Changing a minibinder against an SCP2 domain-containing protein

The target is an SCP2 domain-containing protein from Candidatus Lokiarchaeota archaeon, and the sequence used here may be just one domain of it. The site is mostly helical and mixes nonpolar side chains with serines and many acidic residues.

Target sequence: MGILDEIKSKLDVYKKASLENEGLKEEFEDMAMLDMDFLGQIILSDANAKLWLKFKEGKIDYGEGEINNPTLTFTTNLATFKGIIFGEVEISSAHEAGDVAFDGEPEILMDFQAITSVINEFLLN

Starting binder, 63 residues long: MTKEEKKGLWVLRFYKKQIAKAGLGEPPKELKEAMEELKKAPESKEKRIRLKKAYVKWINANR

Structure prediction before any mutation:
Amino acid sequence: MGILDEIKSKLDVYKKASLENEGLKEEFEDMAMLDMDFLGQIILSDANAKLWLKFKEGKIDYGEGEINNPTLTFTTNLATFKGIIFGEVEISSAHEAGDVAFDGEPEILMDFQAITSVINEFLLN
Amino acid sequence: MTKEEKKGLWVLRFYKKQIAKAGLGEPPKELKEAMEELKKAPESKEKRIRLKKAYVKWINANR
Repeated sequence: MGILDEIKSKLDVYKKASLENEGLKEEFEDMAMLDMDFLGQIILSDANAKLWLKFKEGKIDYGEGEINNPTLTFTTNLATFKGIIFGEVEISSAHEAGDVAFDGEPEILMDFQAITSVINEFLLN
Repeated sequence: MTKEEKKGLWVLRFYKKQIAKAGLGEPPKELKEAMEELKKAPESKEKRIRLKKAYVKWINANR
């Protein structure tokens, strides 16, 4: 299984947890009430691949390809993005190291980071 | 309370938990000041961003 397949498998877990984990659903409902929504475009340069990741109404969804009007765009590589979604790499550290480029409001980047931190806490893996 | 104030308080709660989980002992003055500034003005987007930056700086310095 390649790194892209591992990323997609983890995003499937994210999506399923946002629908089925009661503790996570409660936390995500609070975050949604605080307008912490985002629509993220992920560009994986070393794989010549694009993903999108959405948090809206307390739920996570994702897919392949381009999406219109993203609120945040990440340009990164497979290993770095895998580390981010597995909770092993902190996004701002990766950005300072030059491993991630982003376009979007800094607060939306914080919202993305908060959402990934919360979900990895609940999943423990 | 306004939505912006609620978001500021949520951010404070979130980063307090992250600091405790980091296990790095007492946070530096810059981080403590950023938290106090946000407490005084929880509606401030600028102070939410300042707090995040101070936290990231601390974590990176102690990796």

The target's nonpolar residues at the site include M31, L34, M36, P106, L109, M110, A114 and V118. Its acidic ones are E27, D35, E90, E96, E107, D111 and E121.

Every structure and effect on binding described here is a computed estimate, plausible perhaps, but never measured. The starting binder cannot be placed reliably on the target. Each trial alters the best design so far, called the incumbent, and is compared with it.

Q: What does Q18K, in the binder's first helix, do?

A: It brings a large predicted gain and is carried forward. The binder now takes a defined position, with K18 just brushing the target's S117. So faint a contact hardly explains the gain, although extra positive charge may suit this acidic site.

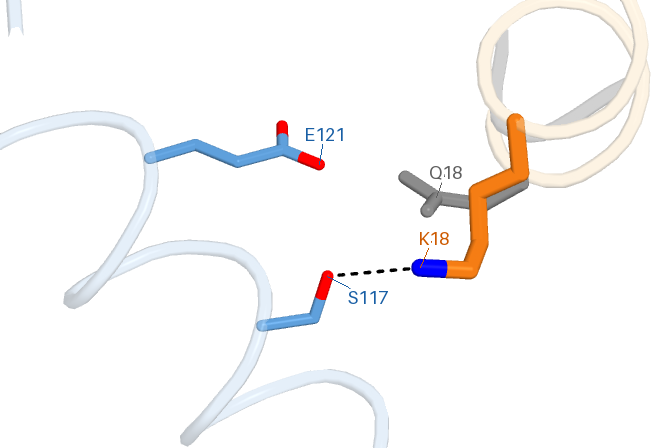
Q18K is shown with target S117 and E121, with the old side chain in gray, the new one in orange and target residues in blue. Dashes in these pictures mark polar contacts in a single prediction; the text follows the consensus of the predictions, so the two can differ.

Q: How does K53W, in the third helix, fare?

A: The design is predicted to bind more weakly, so K53 stays. The lysine has no consistent partner, whereas tryptophan rests against target E96. Binder K18 and K45 also gain salt bridges to target E90 and E105, while binder N60 stops packing against target S93. The bulky ring may shift the helix at a cost the new contacts do not repay.

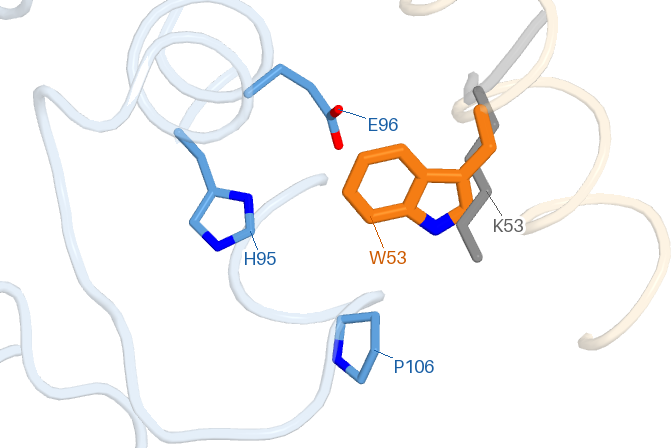
K53W is shown with target H95, E96 and P106.

Q: What about K45N, earlier in the same helix?

A: This is a predicted loss, and the incumbent stands. Both side chains lie against target E107, but asparagine brings no positive charge to that acid. Binder N60 also loses its packing with target S93 and its hydrogen bond to E96. Either effect could contribute.

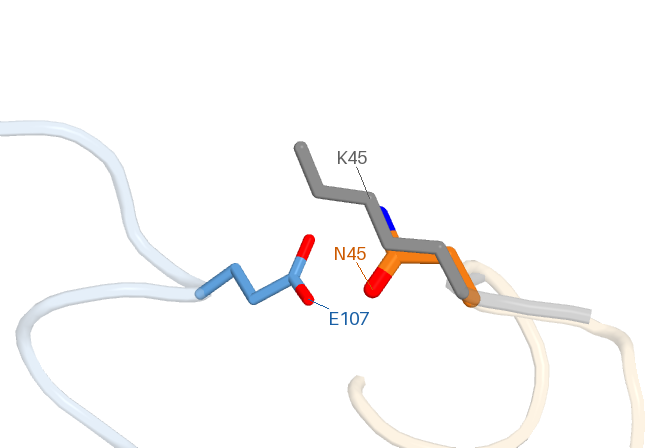
K45N is shown beside target E107.

Q: What follows from K17R+L24Y, in the first helix and the loop after it?

A: The modelled interaction gets stronger, and both changes are kept. K17 has no lasting contact, while R17 forms a salt bridge with target E121, perhaps helped by arginine's longer reach. Neither leucine nor tyrosine at binder position 24 steadily touches the target, and binder N60 loses its packing against target S93. This trial cannot divide the credit between the changes.

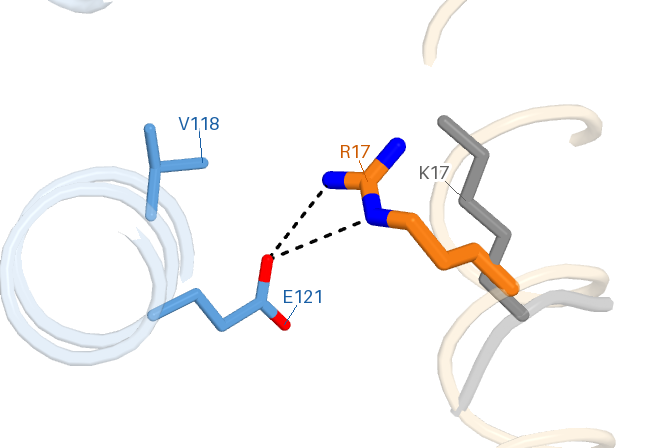
K17R is shown with target V118 and E121.

Q: What happens with F14I+K45I, in the first and third helices?

A: The modelled interface deteriorates sharply, and the pair is dropped. In the incumbent, F14 covers target A114, S117 and V118, and K45 lies against target E107. With the isoleucines, the binder no longer has a dependable placement. Losing the ring, the charge or both could be responsible.

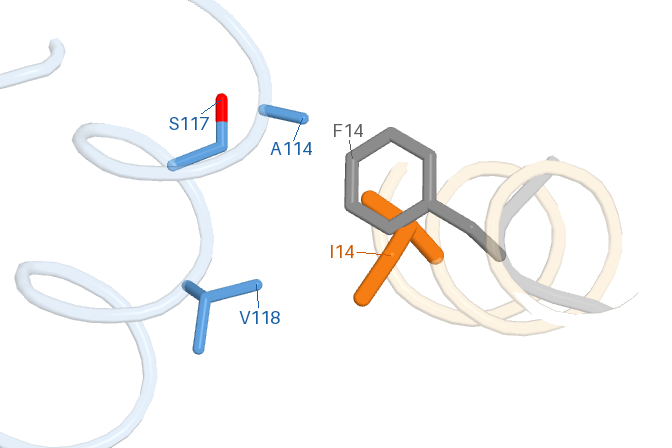
F14I is shown with target A114, S117 and V118.

Q: What is the effect of K52M, in the third helix?

A: It is predicted to stabilize the complex greatly, and it joins the incumbent. Lysine hydrogen-bonds to target S92 and leans on M110. Methionine gives up the bond but keeps the M110 contact, where a flexible, uncharged chain is probably easier to bury.

Elsewhere, binder I49 now meets target P106, and binder Y55 both packs against and hydrogen-bonds to target E90. Although binder N60 loses a hydrogen bond to target S93, the helix as a whole seems better seated.

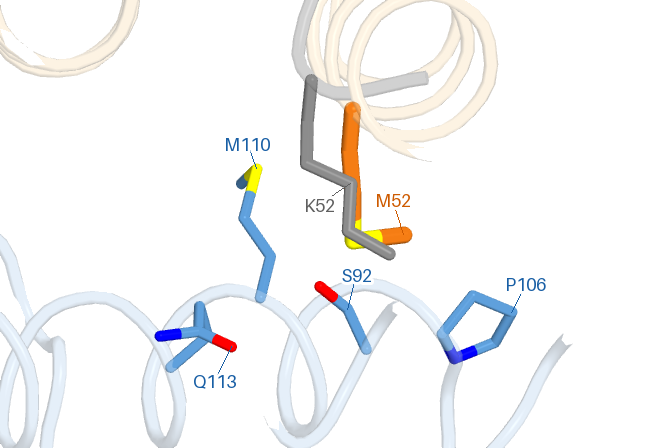
K52M is shown with target S92, P106, M110 and Q113.

Q: And Y55V, one turn further along?

A: The predicted loss is large, so Y55 remains. Tyrosine packs against target E90 and offers it a hydrogen bond. Valine, short and without a hydroxyl, holds no steady contact, which probably explains the result. Binder N60 regains its hydrogen bond to target S93 without rescuing the design.

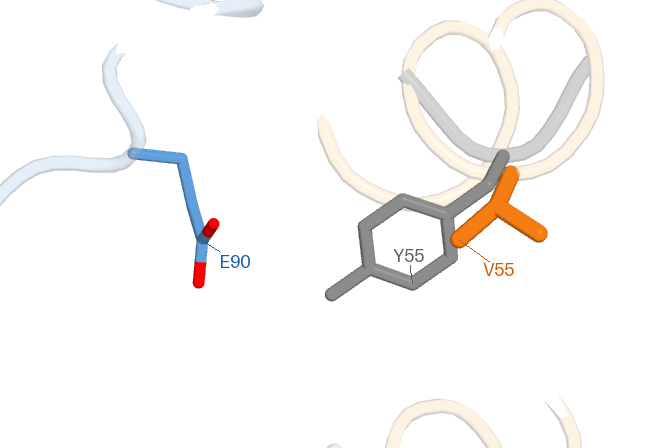
Y55V is shown beside target E90.

Q: Where does V11M, in the first helix, lead?

A: The modelled interaction gets weaker, and V11 is retained. Valine touches target M110, and methionine reaches M36 as well, while the hydrogen bond from binder N60 to target S93 returns. These contacts do not explain the loss, though the longer chain may crowd a space that fits valine.

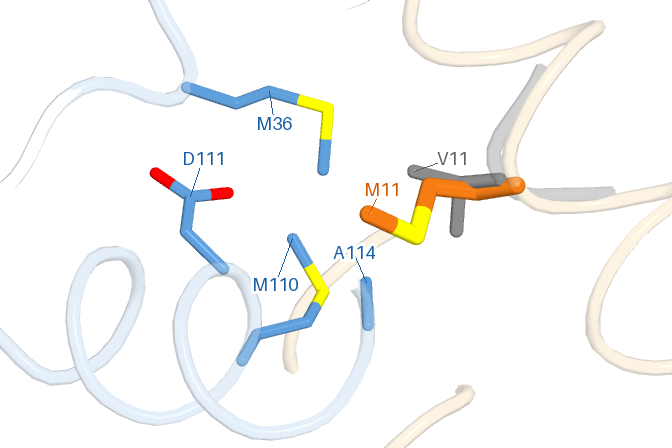
V11M is shown with target M36, M110, D111 and A114.

Q: What does R17K, restoring the first helix's original lysine, do?

A: Predicted binding is essentially unchanged, and the incumbent keeps R17. Arginine lies against target E121 and forms a salt bridge with it, whereas lysine finds no regular partner. That bridge therefore seems dispensable here. L24Y may have contributed to the earlier joint gain, but the design has since acquired M52, so this is uncertain.

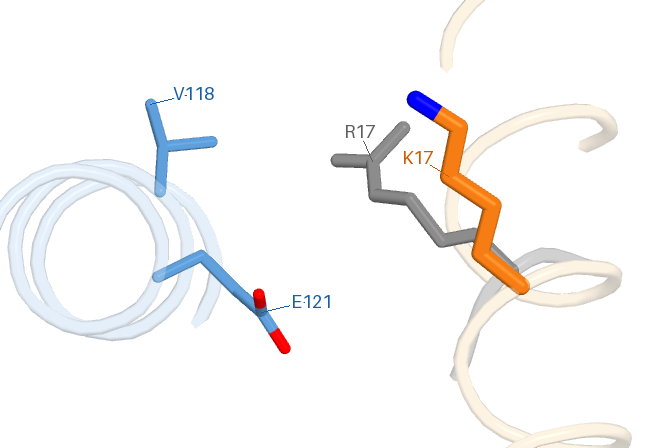
R17K is shown with target V118 and E121.

Q: How does the design respond to K7V, early in the first helix?

A: It is predicted to bind far more weakly, and the change is discarded. K7 runs along target L34 and M36 and forms salt bridges with E107 and D111, while valine retains only L34. Lysine probably fits because its hydrocarbon stem suits the nonpolar residues and its charged tip suits the acids. New contacts elsewhere, including a salt bridge from binder K45 to target E107, do not compensate.

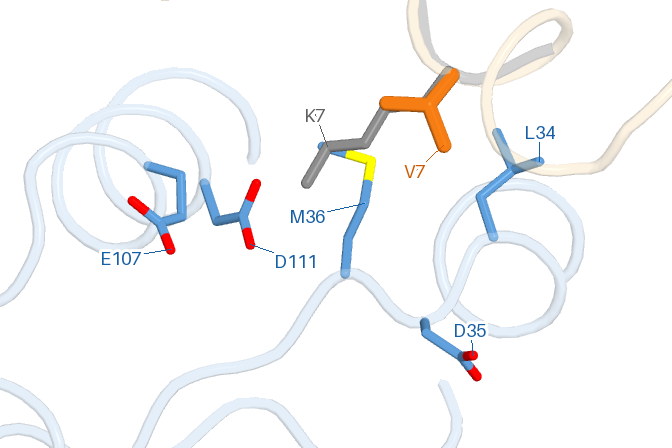
K7V is shown with target L34, D35, M36, E107 and D111.

Q: What comes of I49G+Y55Q, both in the third helix?

A: The pair is predicted to destabilize the complex severely and is not kept. Glycine loses the packing of I49 against target P106 and E107, and may also loosen the helix. Glutamine only grazes target Q113, giving up tyrosine's hold on E90. The result agrees with Y55V, but the share due to each change is unknown.

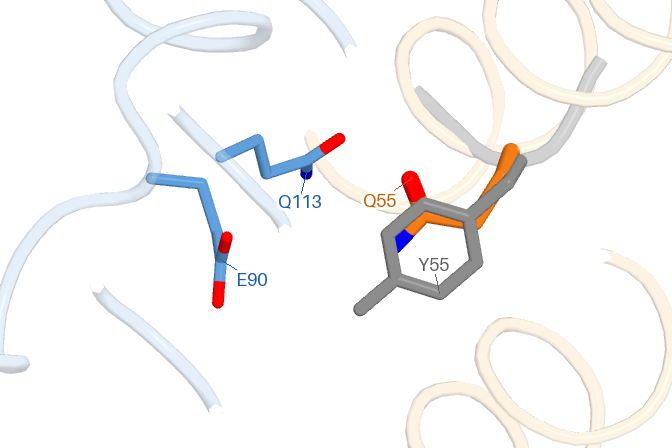
Y55Q is shown with target E90 and Q113.

Q: What about K29E, a charge reversal in the second helix?

A: The modelled interaction stays about as strong, and K29 is left in place. Neither side chain has a persistent target contact, so this position probably lies too far from the acidic site for its charge to matter much. Binder N60 gains a hydrogen bond to target S93 with no evident benefit.

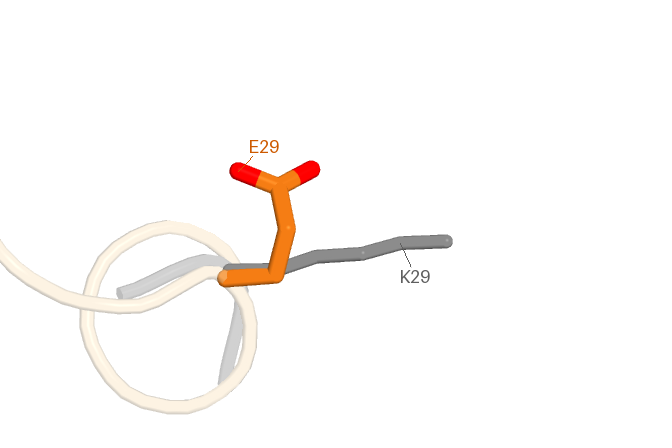
K29E is shown with no target residue near enough to draw.

Q: How does I59L, late in the third helix, turn out?

A: There is no appreciable predicted gain or loss, so I59 stays. Isoleucine skims target E90 and S93, while leucine sits more closely against E90, and binder N60 again picks up its bond to S93. These similar nonpolar side chains appear interchangeable here.

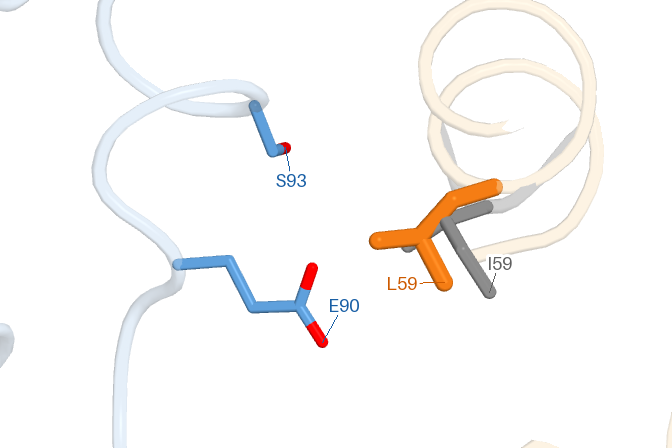
I59L is shown with target E90 and S93.

Q: What is the result of K18Q+V56T, in the first and third helices?

A: The design is predicted to bind more tightly and becomes the incumbent. Returning to Q18 trades a salt bridge with target E90 and a hydrogen bond to S117 for a hydrogen bond to E121. Threonine, shaped much like valine, preserves the packing against target S92 and E96 and adds a hydrogen bond to S92. Binder M52 also reaches target L109, and binder N60 gains a hydrogen bond to target S93.

Neither change is tested alone in this setting, so neither can take the credit. Still, the lysine that helps so much in the first trial is evidently no longer required.

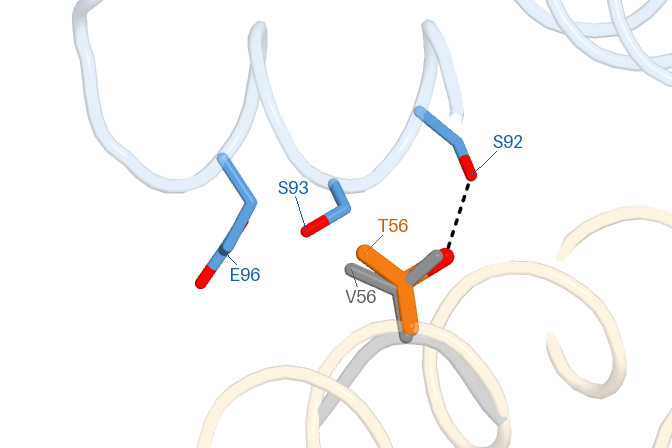
V56T is shown with target S92, S93 and E96.

Q: What do the third-helix neighbours Y55K+T56Y do together?

A: They cause a large predicted loss, and the incumbent holds. K55 replaces tyrosine's packing and hydrogen bond at target E90 with a salt bridge. Y56 still touches target S92, but exchanges the S92 hydrogen bond and E96 contact for packing against L109 and Q113 and a hydrogen bond to Q113. Binder M52 moves from target L109 toward P106. A ring at 56 may displace its neighbours, though losing Y55 could be damaging enough by itself.

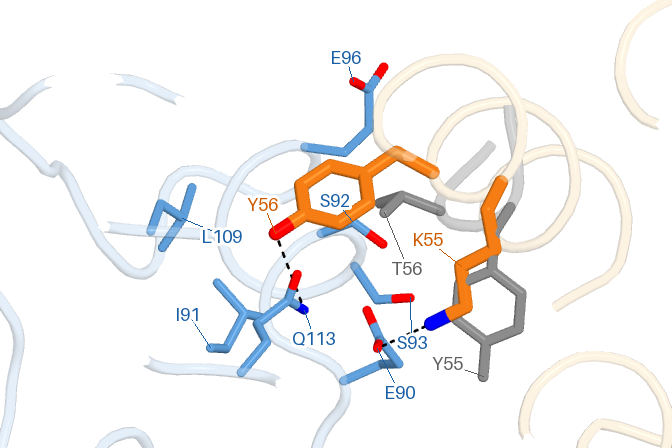
Y55K+T56Y is shown with target residues including E90, S92, E96, L109 and Q113.

Q: What does F14I, in the first helix, do on its own?

A: The modelled interface deteriorates greatly, so F14 stays. Phenylalanine lies across target A114 and S117, whereas isoleucine touches only V118. A flat ring probably covers those small residues better than a branched chain can. Binder Y15 also leaves target M110, and new salt bridges from binder R13 and R17 to target E27 do not make up the difference. F14I could thus account for much of the loss with F14I+K45I.

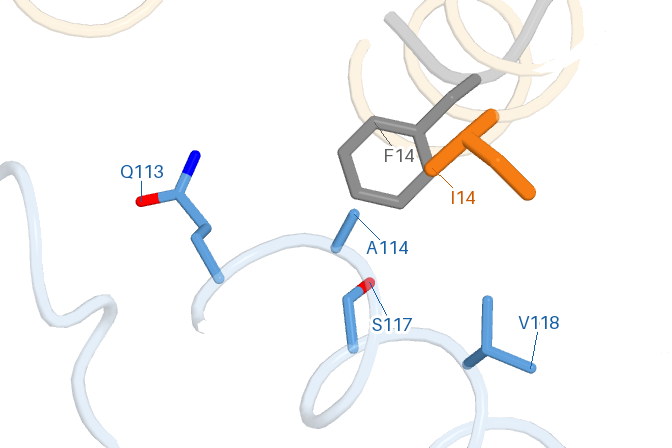
F14I is shown with target Q113, A114, S117 and V118.

The best design overall comes from the K18Q+V56T trial. It differs from the start by K17R+L24Y+K52M+V56T, has a confidently modelled interface and is predicted to bind far more tightly.

Final binder: MTKEEKKGLWVLRFYKRQIAKAGYGEPPKELKEAMEELKKAPESKEKRIRLMKAYTKWINANR

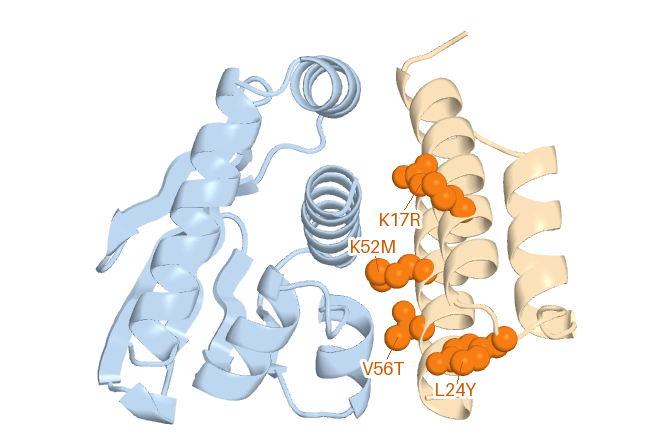
The whole final complex is shown with the target in pale blue, the binder in pale orange and side chains that differ from the start as orange spheres.

Q: What does this target want from a binder?

A: The predictions favor an interface carried by the binder's first and third helices. In the first, they favor lysine at 7 to span nonpolar and acidic residues, compact valine at 11 against target M110, and an aromatic ring at 14 over target A114 and S117. Binder W10, never varied, lies among target M31, L34, M36, A114 and V118 and hydrogen-bonds to E27. Binder K3, K21 and R48, also untested, pair with target D35, E121 and E107 respectively.

In the third helix, they favor lysine at 45 beside target E107, methionine at 52 against target L109 and M110, and tyrosine at 55 on target E90. Nonpolar I49 and small, hydroxyl-bearing T56 also look suitable, though the evidence comes from paired changes. Binder N60 adds hydrogen bonding to target S93, while positions 17, 29 and 59 tolerate the swaps tried.

The predictions argue against shortening binder K7, removing the rings at 14 or 55, or adding bulk at 11 or 53, even when new salt bridges or other contacts appear in return.